Editing a minibinder against a Streptomyces DUF6221 protein

The target, a DUF6221 family protein from Streptomyces hydrogenans or one domain of it: MTGSEPAVSGIQEIFDFVSAQLDEDAKLATAVPPGPWAAGTGHADIPASQNTEAALHNARHTPSRVLAEVAFKRSVLEVYRPKPHRLHPDAEIPRMLRLLAAPYAEQPGYQEDWKP

The starting 70-residue minibinder: MSEFERLLEEALELVAAAPYMSDEEVEAQYRLLTERREQAAADGEEEYVPLYEAMIEHLEREQRERRAAQ

Modelled complex:
Amino acid sequence: MTGSEPAVSGIQEIFDFVSAQLDEDAKLATAVPPGPWAAGTGHADIPASQNTEAALHNARHTPSRVLAEVAFKRSVLEVYRPKPHRLHPDAEIPRMLRLLAAPYAEQPGYQEDWKP
Amino acid sequence: MSEFERLLEEALELVAAAPYMSDEEVEAQYRLLTERREQAAADGEEEYVPLYEAMIEHLEREQRERRAAQ
Repeated sequence: MTGSEPAVSGIQEIFDFVSAQLDEDAKLATAVPPGPWAAGTGHADIPASQNTEAALHNARHTPSRVLAEVAFKRSVLEVYRPKPHRLHPDAEIPRMLRLLAAPYAEQPGYQEDWKP
Repeated sequence: MSEFERLLEEALELVAAAPYMSDEEVEAQYRLLTERREQAAADGEEEYVPLYEAMIEHLEREQRERRAAQ
């Protein structure tokens, strides 16, 4: 019974999961081009829905703010980077890794035993 | 819970709250964190200094975002 869980796999798995999710968040934020989405028509493109209430929503969740949040979360994540030769087989997943993973609970690859 | 883990939780809360803080709150947090970074460096607490620096940098980015929106 004891020692049946691969501790290296557990902490390494959640670390890799969070790292991949942060990479994806950054990729999506940078995929919104700053240039003209006009498609040759000027004002008829996608931004028409941003002239009122959507514009106020977008002001709080701009790509720049998303990237800032990702950068900070990467700094925290790096504190918890597993050292393969240092991992104890029985090591529990740190609470902070669980907290970093929690927003991605709906994503493929999230494991239910990671919940905080 | 260790003091370091408590600070990490506070840091994540700060990052999530930053877009909703007033300019005054952002400035107050910036000053507080700067003082704490200096104290941690003076105390030789190497693991705390990078975390305070990351939090300070995040608030600087928030301030830049607000100026760009003016």

The site is mostly helical. Target Phe72, Val76, Val79, Tyr80, Met96 and Leu99 form a hydrophobic surface, flanked by target Arg60, Arg65 and Arg95. The binder meets it with helices 1 and 3. Residues belong to the binder unless marked as the target's. Every structure and binding effect here is computed, and none has been measured.

The first mutant changes Glu5 to Gln and Leu12 to Lys. Glu5 grazes target Tyr80 and Met96, while Leu12 rests on target Phe72, Met96 and Leu100. The pair is predicted to be neutral, and the starting design remains the current lead. The binder shifts to a different pose, with Gln5 making no lasting contact and Lys12 lying on target Phe72 and Val76.

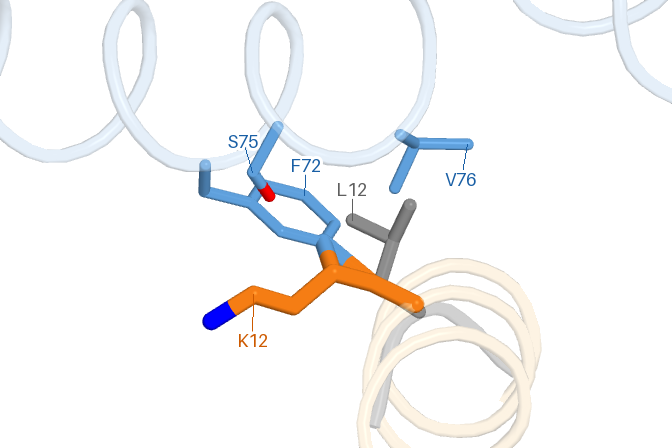
Leu12 to Lys near target Phe72, Ser75 and Val76, with the old binder overlaid on the new pose (old side chain gray, new orange, target blue). Dashes in these pictures mark polar contacts in a single prediction; the description keeps to bonds found in a majority of the models.

Next come Phe4 to Leu, Glu5 to Asp and Glu65 to Thr. Phe4 rests on target Val79, Glu5 is peripheral, and Glu65 hydrogen bonds to target Thr62 and Ser64 beside target Arg65. This mutant is expected to be a much stronger binder and becomes the current lead. Leu4 and Asp5 only brush the target, while Thr65 retains the contacts with target Ser64 and Arg65. With several contacts lost elsewhere, the gain has no evident source.

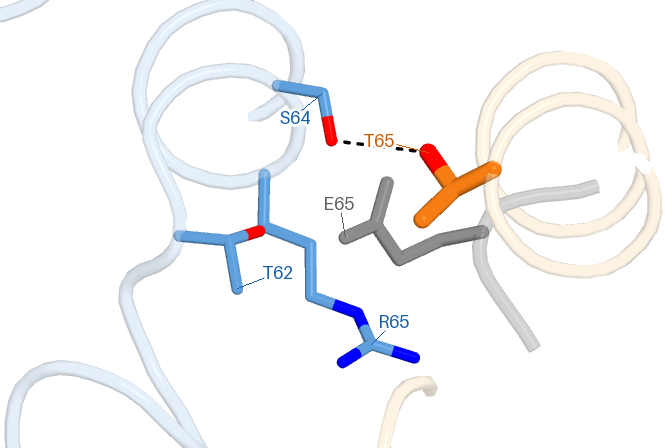
Glu65 to Thr beside target Thr62, Ser64 and Arg65.

Asp5 to Ile, Ala11 to Glu and Leu51 to Phe follow. Asp5 grazes target Arg95 and Met96, Ala11 sits on target Phe72, and Leu51 has no stable partner. The set is predicted to be highly damaging. No reliable binding mode emerges, perhaps because Glu11 brings charge against an aromatic face.

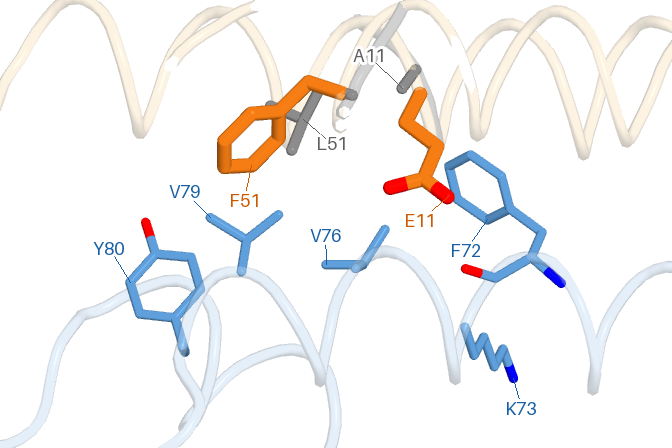
Ala11 to Glu and Leu51 to Phe, overlaid on the earlier pose near target Phe72, Val76 and Tyr80.

Another mutant combines Ala11 to Asn, Leu12 to Met and Met55 to Asp. Ala11 meets target Phe72, Met55 skims that ring, and Leu12 contacts target Met96. By the model, it is far less likely to bind. Its placement is uncertain; Asn11 and Asp55 may be costly to shield from water beside the ring.

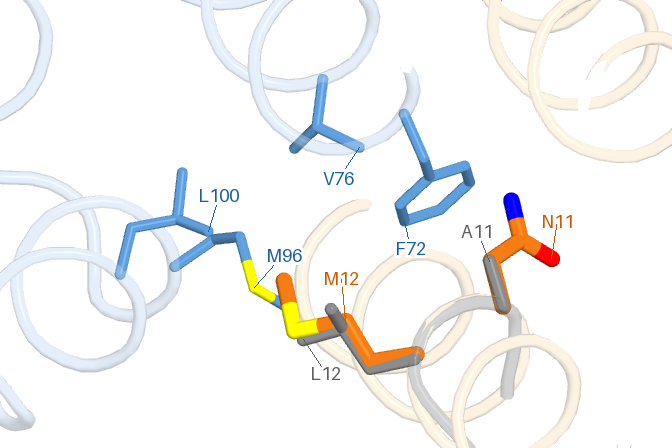
Leu12 to Met and Ala11 to Asn, overlaid on the earlier pose near target Phe72 and Met96.

Leu8 to Gly removes a side chain lying on target Tyr80 and Met96, and Val15 to Met lengthens one on target Glu69 and Phe72. Together they are predicted to be beneficial, giving a new lead. Gly8 hardly reaches target Met96, but Met15 extends to target Lys73, Leu4 settles on target Tyr80, and the Pro19 backbone hydrogen bonds to target Arg60. Longer reach or a resettled helix could be responsible.

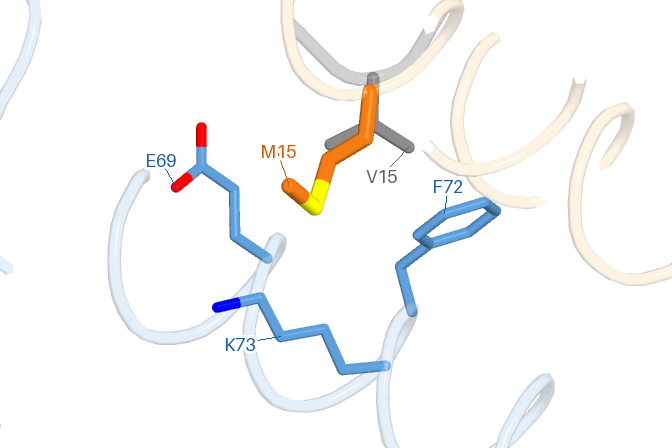
Val15 to Met beside target Glu69, Phe72 and Lys73.

Pro19 to Asn, Tyr30 to Lys and Ala54 to Ile come next. Pro19 contacts target Arg60 and Arg65, Tyr30 in helix 2 has no regular target contact, and Ala54 faces target Phe72. The edits are expected to reduce affinity. Asn19 loses the backbone hydrogen bond. Ile54 additionally reaches target Ser75 and Val76, but Met55 leaves target Phe72, suggesting crowding.

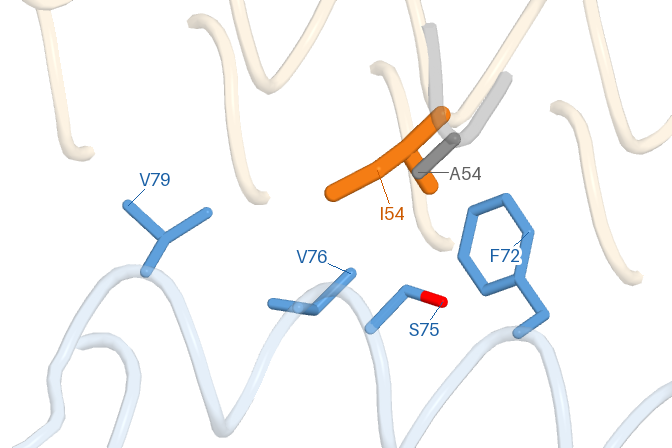
Ala54 to Ile among target Phe72, Ser75, Val76 and Val79.

The next edits are Glu9 to Met, Leu12 to Val and Glu62 to Gln. Glu9 and Glu62 form salt bridges with target Arg95 and Arg65 respectively, and Leu12 touches target Met96. A much weaker binder is expected. Met9 and Val12 both contact target Met96, but the two salt bridges vanish, plausibly leaving those arginines poorly compensated.

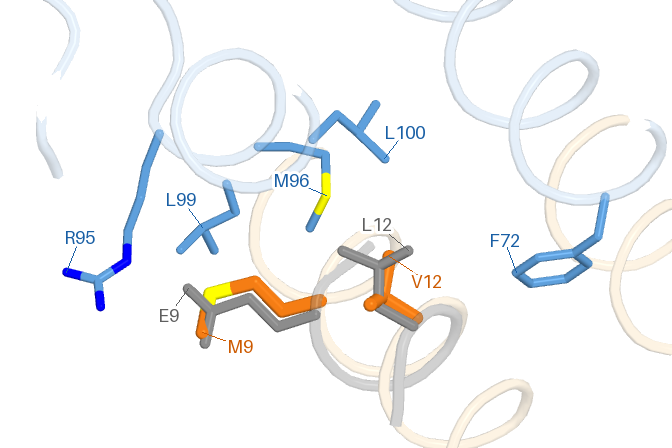
Glu9 to Met and Leu12 to Val near target Arg95, Met96 and Leu99.

Pro19 to Asn is now joined by Pro50 to Asn and Arg61 to Gln. Pro19 lies by target Arg60 and Arg65, Pro50 grazes target Val79, and Arg61 covers target Ala68 and Ala71. The combination is predicted to be deleterious. Gln61 only skims target Ala68, while Asn19 keeps the backbone hydrogen bond and adds one to target Arg65. Losing two conformation-restricting prolines may outweigh that addition.

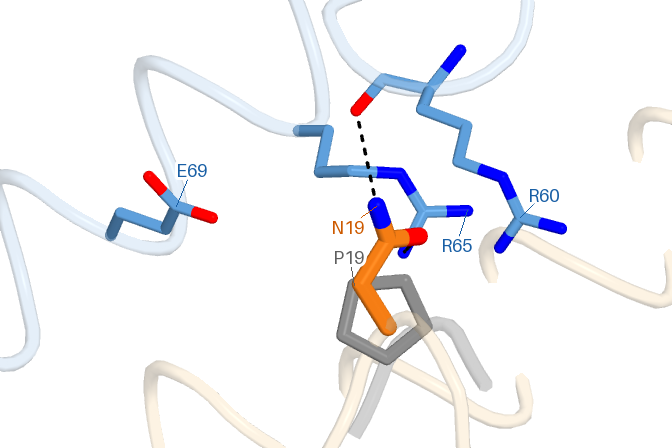
Pro19 to Asn beside target Arg60, Arg65 and Glu69.

Pro19 to Asp alone replaces the ring lying against target Arg65 with an acid. This is predicted to be strongly deleterious. Asp19 forms a salt bridge with that arginine but loses the backbone bond to target Arg60. Proline probably shapes this end of helix 1 in a way that a charge pair cannot replace.

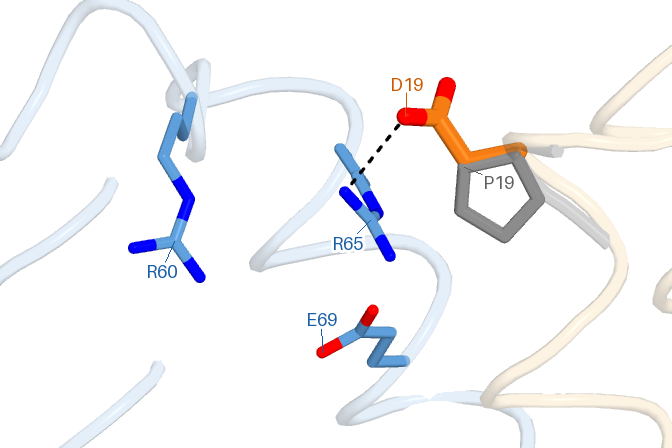
Pro19 to Asp beside target Arg60, Arg65 and Glu69.

Pro19 to Arg and Ala54 to Gln alter the residues facing target Arg65 and Phe72 respectively. The model makes this mutant far less likely to bind. It finds no dependable arrangement. Besides removing proline, the edits bring positive charge toward target arginines and an amide toward the ring, and any of these could hurt.

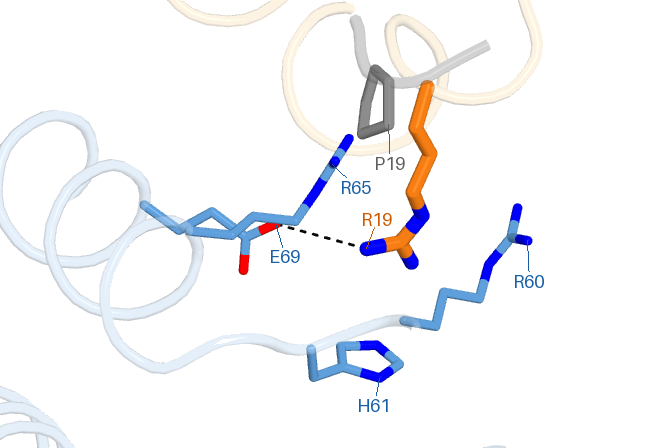
Pro19 to Arg near target Arg60, His61, Arg65 and Glu69.

Leu4 to Tyr, Glu9 to Lys and Met55 to Arg change contacts with target Tyr80, Arg95 and Phe72, in that order. They are expected to reduce affinity sharply. The complex is not modelled with confidence, and one candidate cause is Lys9 turning a salt bridge into repulsion.

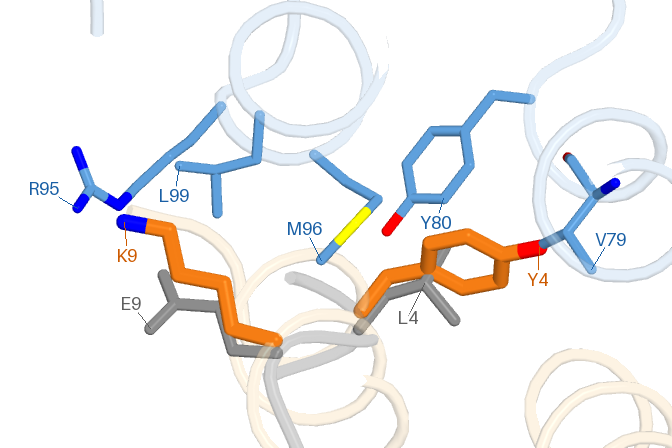
Leu4 to Tyr and Glu9 to Lys, overlaid on the earlier pose near target Tyr80 and Arg95.

Then come Asp5 to Glu, Pro19 to Phe and Tyr20 to His. Asp5 now hydrogen bonds to target Tyr80, while Pro19 and Tyr20 both meet target Arg60. The result is predicted to be very damaging. Phe19 lies on target His61 and Arg65, but all three earlier contacts disappear, as does that of Leu4 with target Tyr80. Both ends of helix 1 seem less well anchored.

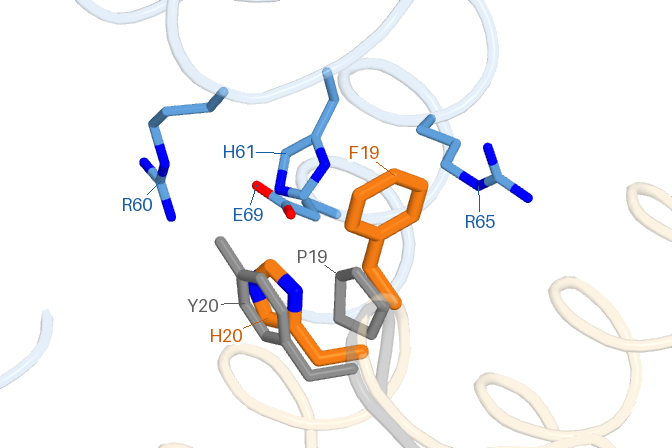
Pro19 to Phe and Tyr20 to His near target Arg60, His61 and Arg65.

Tyr20 to Ala, Leu51 to Phe and Arg61 to Val are tried together. Tyr20 leans on target Arg60, Leu51 on target Val76 and Val79, and Arg61 on target Ala68 and Ala71. A weaker binder is expected. Phe51 adds target Tyr80, but Val61 makes little contact and Ala20 no steady one. Losing an aromatic ring against an arginine may contribute.

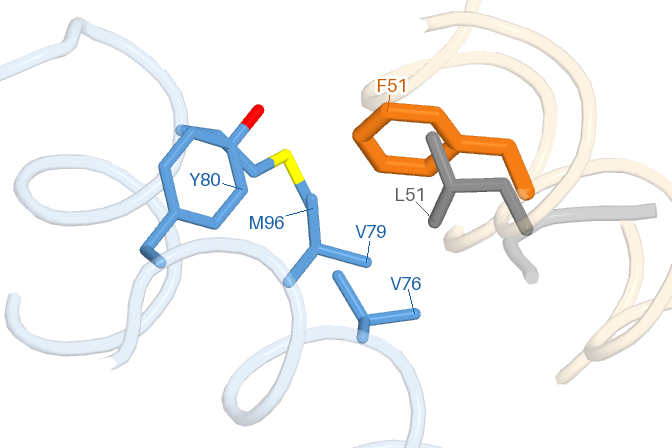
Leu51 to Phe among target Val76, Val79, Tyr80 and Met96.

Met15 to Asn edits only the side chain spanning target Glu69, Phe72 and Lys73. It is predicted to be damaging. Asn15 retains just target Phe72, suggesting that a short polar group cannot cover this surface as methionine does.

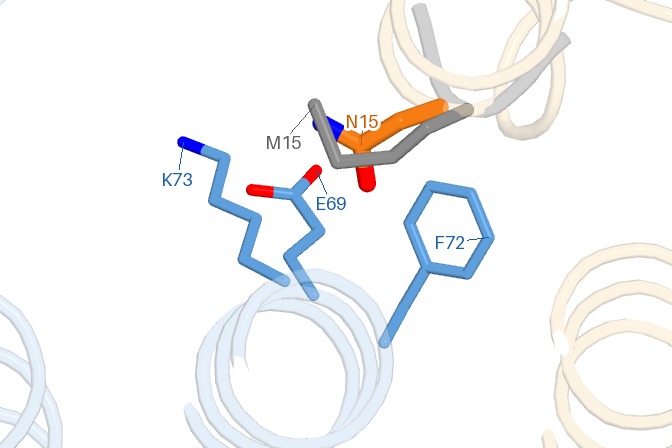
Met15 to Asn beside target Glu69, Phe72 and Lys73.

Arg61 to Ala trims the side chain over target Ala68 and Ala71. This single edit is predicted to be advantageous and is carried forward. Ala61 scarcely touches the target, but Thr65 regains contact with target Arg65. Less bulk may let helix 3 settle. Gln and Val here came with other edits, so their own effects are unknown.

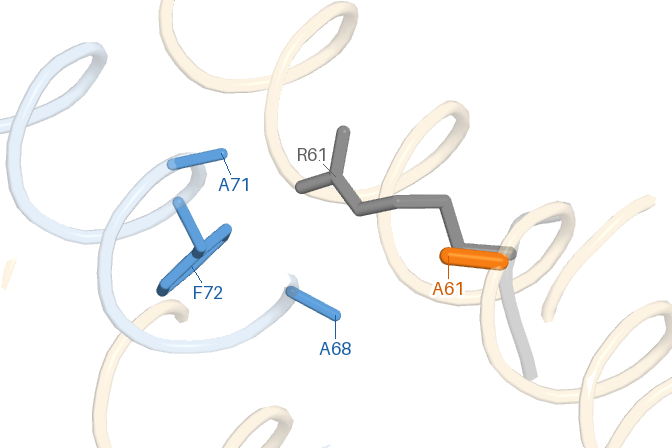
Arg61 to Ala near target Ala68, Ala71 and Phe72.

Met15 to Arg, Pro19 to Asp and Glu62 to Gln follow. Met15 covers target Phe72 and its neighbors, while Pro19 and Glu62 engage target Arg65. Binding becomes far less likely, by the model. No convincing complex forms, consistent with the earlier predicted cost of Asp19 alone.

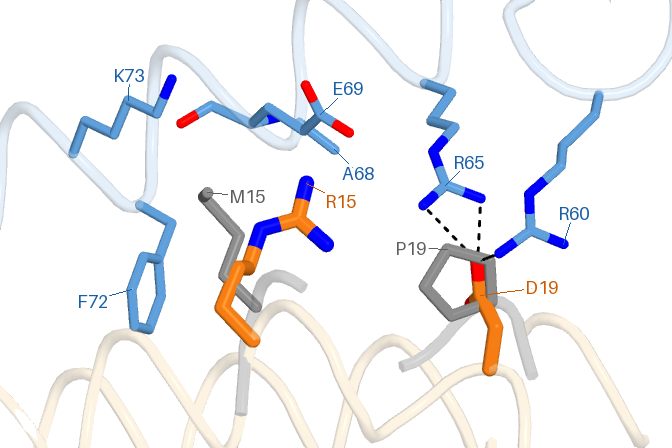
Met15 to Arg and Pro19 to Asp near target Arg65, Glu69, Phe72 and Lys73.

Another set is Ala11 to His, Glu47 to Asp and Thr65 to Ile. Ala11 touches target Phe72, Glu47 is a loop residue without a steady partner, and Thr65 meets target Arg65. These are expected to enhance affinity, and the mutant becomes the current lead. His11 stays on the ring, Asp47 brushes target Val79, and Ile65 rests on target Ser64 and Arg65. Met1 and Asp5 also gain contacts with target Arg95. Closer packing may help, though no edit can be credited alone.

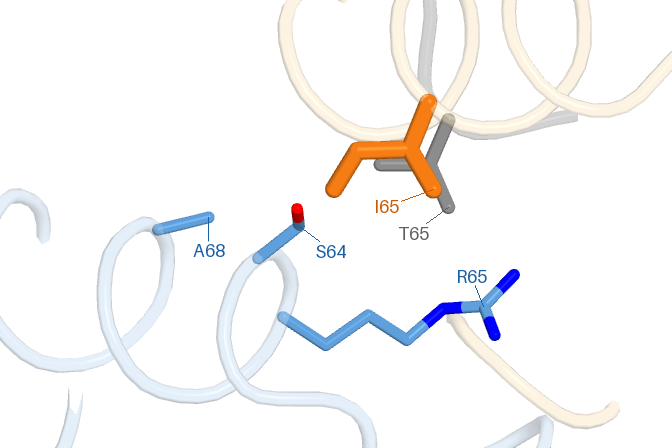
Thr65 to Ile beside target Ser64, Arg65 and Ala68.

His11 to Ala, Leu14 to Tyr and Ala54 to Thr are then combined. His11 and Ala54 both touch target Phe72, while Leu14 has no lasting target contact. The mutant is predicted to be highly deleterious and is set aside. Ala11 and Thr54 still meet the ring, Thr54 adds target Ser75, and Tyr14 finds no partner. His58 loses its hydrogen bond to the target Ala68 backbone, perhaps because threonine displaces helix 3.

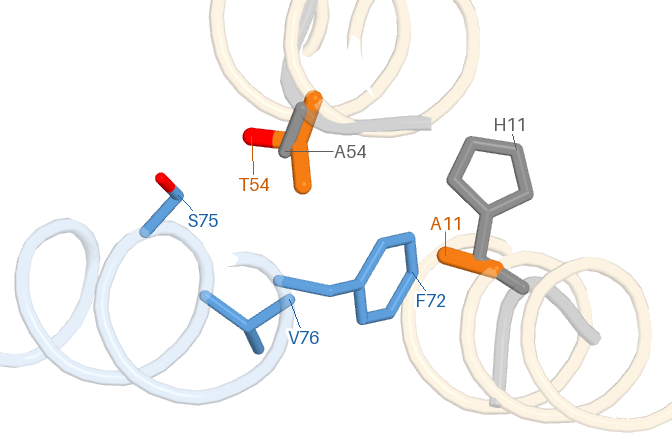
Ala54 to Thr and His11 to Ala near target Phe72, Ser75 and Val76.

The best design overall carries Leu4, Asp5, Gly8, His11, Met15, Asp47, Ala61 and Ile65. It is expected to be a much stronger binder than the start, and its interface is modelled with confidence.

Its sequence: MSELDRLGEEHLELMAAAPYMSDEEVEAQYRLLTERREQAAADGEEDYVPLYEAMIEHLEAEQRIRRAAQ

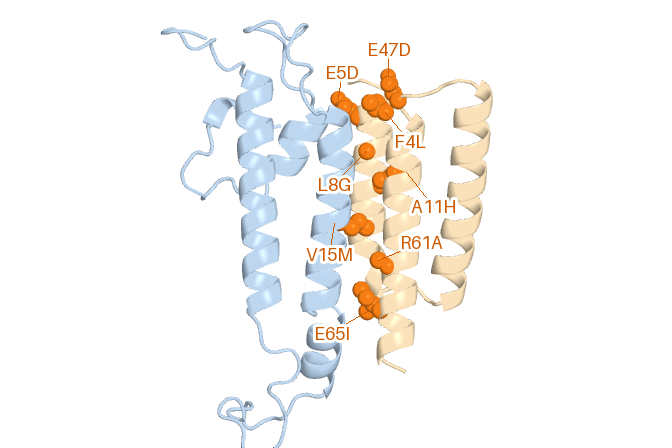
The final complex, with the target pale blue, the binder pale orange and side chains that differ from the start as orange spheres.

The predictions favor surrounding target Phe72 with His11, Met15, Ala54, Met55 and His58, and placing hydrophobic Leu12 and Leu51 on the adjoining surface. They favor acids at positions 9 and 62 for target Arg95 and Arg65, Asp5 against target Tyr80 and Arg95, and Tyr20 against target Arg60. Single edits give the clearest guidance: proline at 19, a long nonpolar side chain at 15, and alanine over arginine at 61. Combined edits suggest, less firmly, avoiding larger residues at 54, new charges beside target Phe72, and loss of the salt bridges. An added contact does not by itself imply better predicted binding.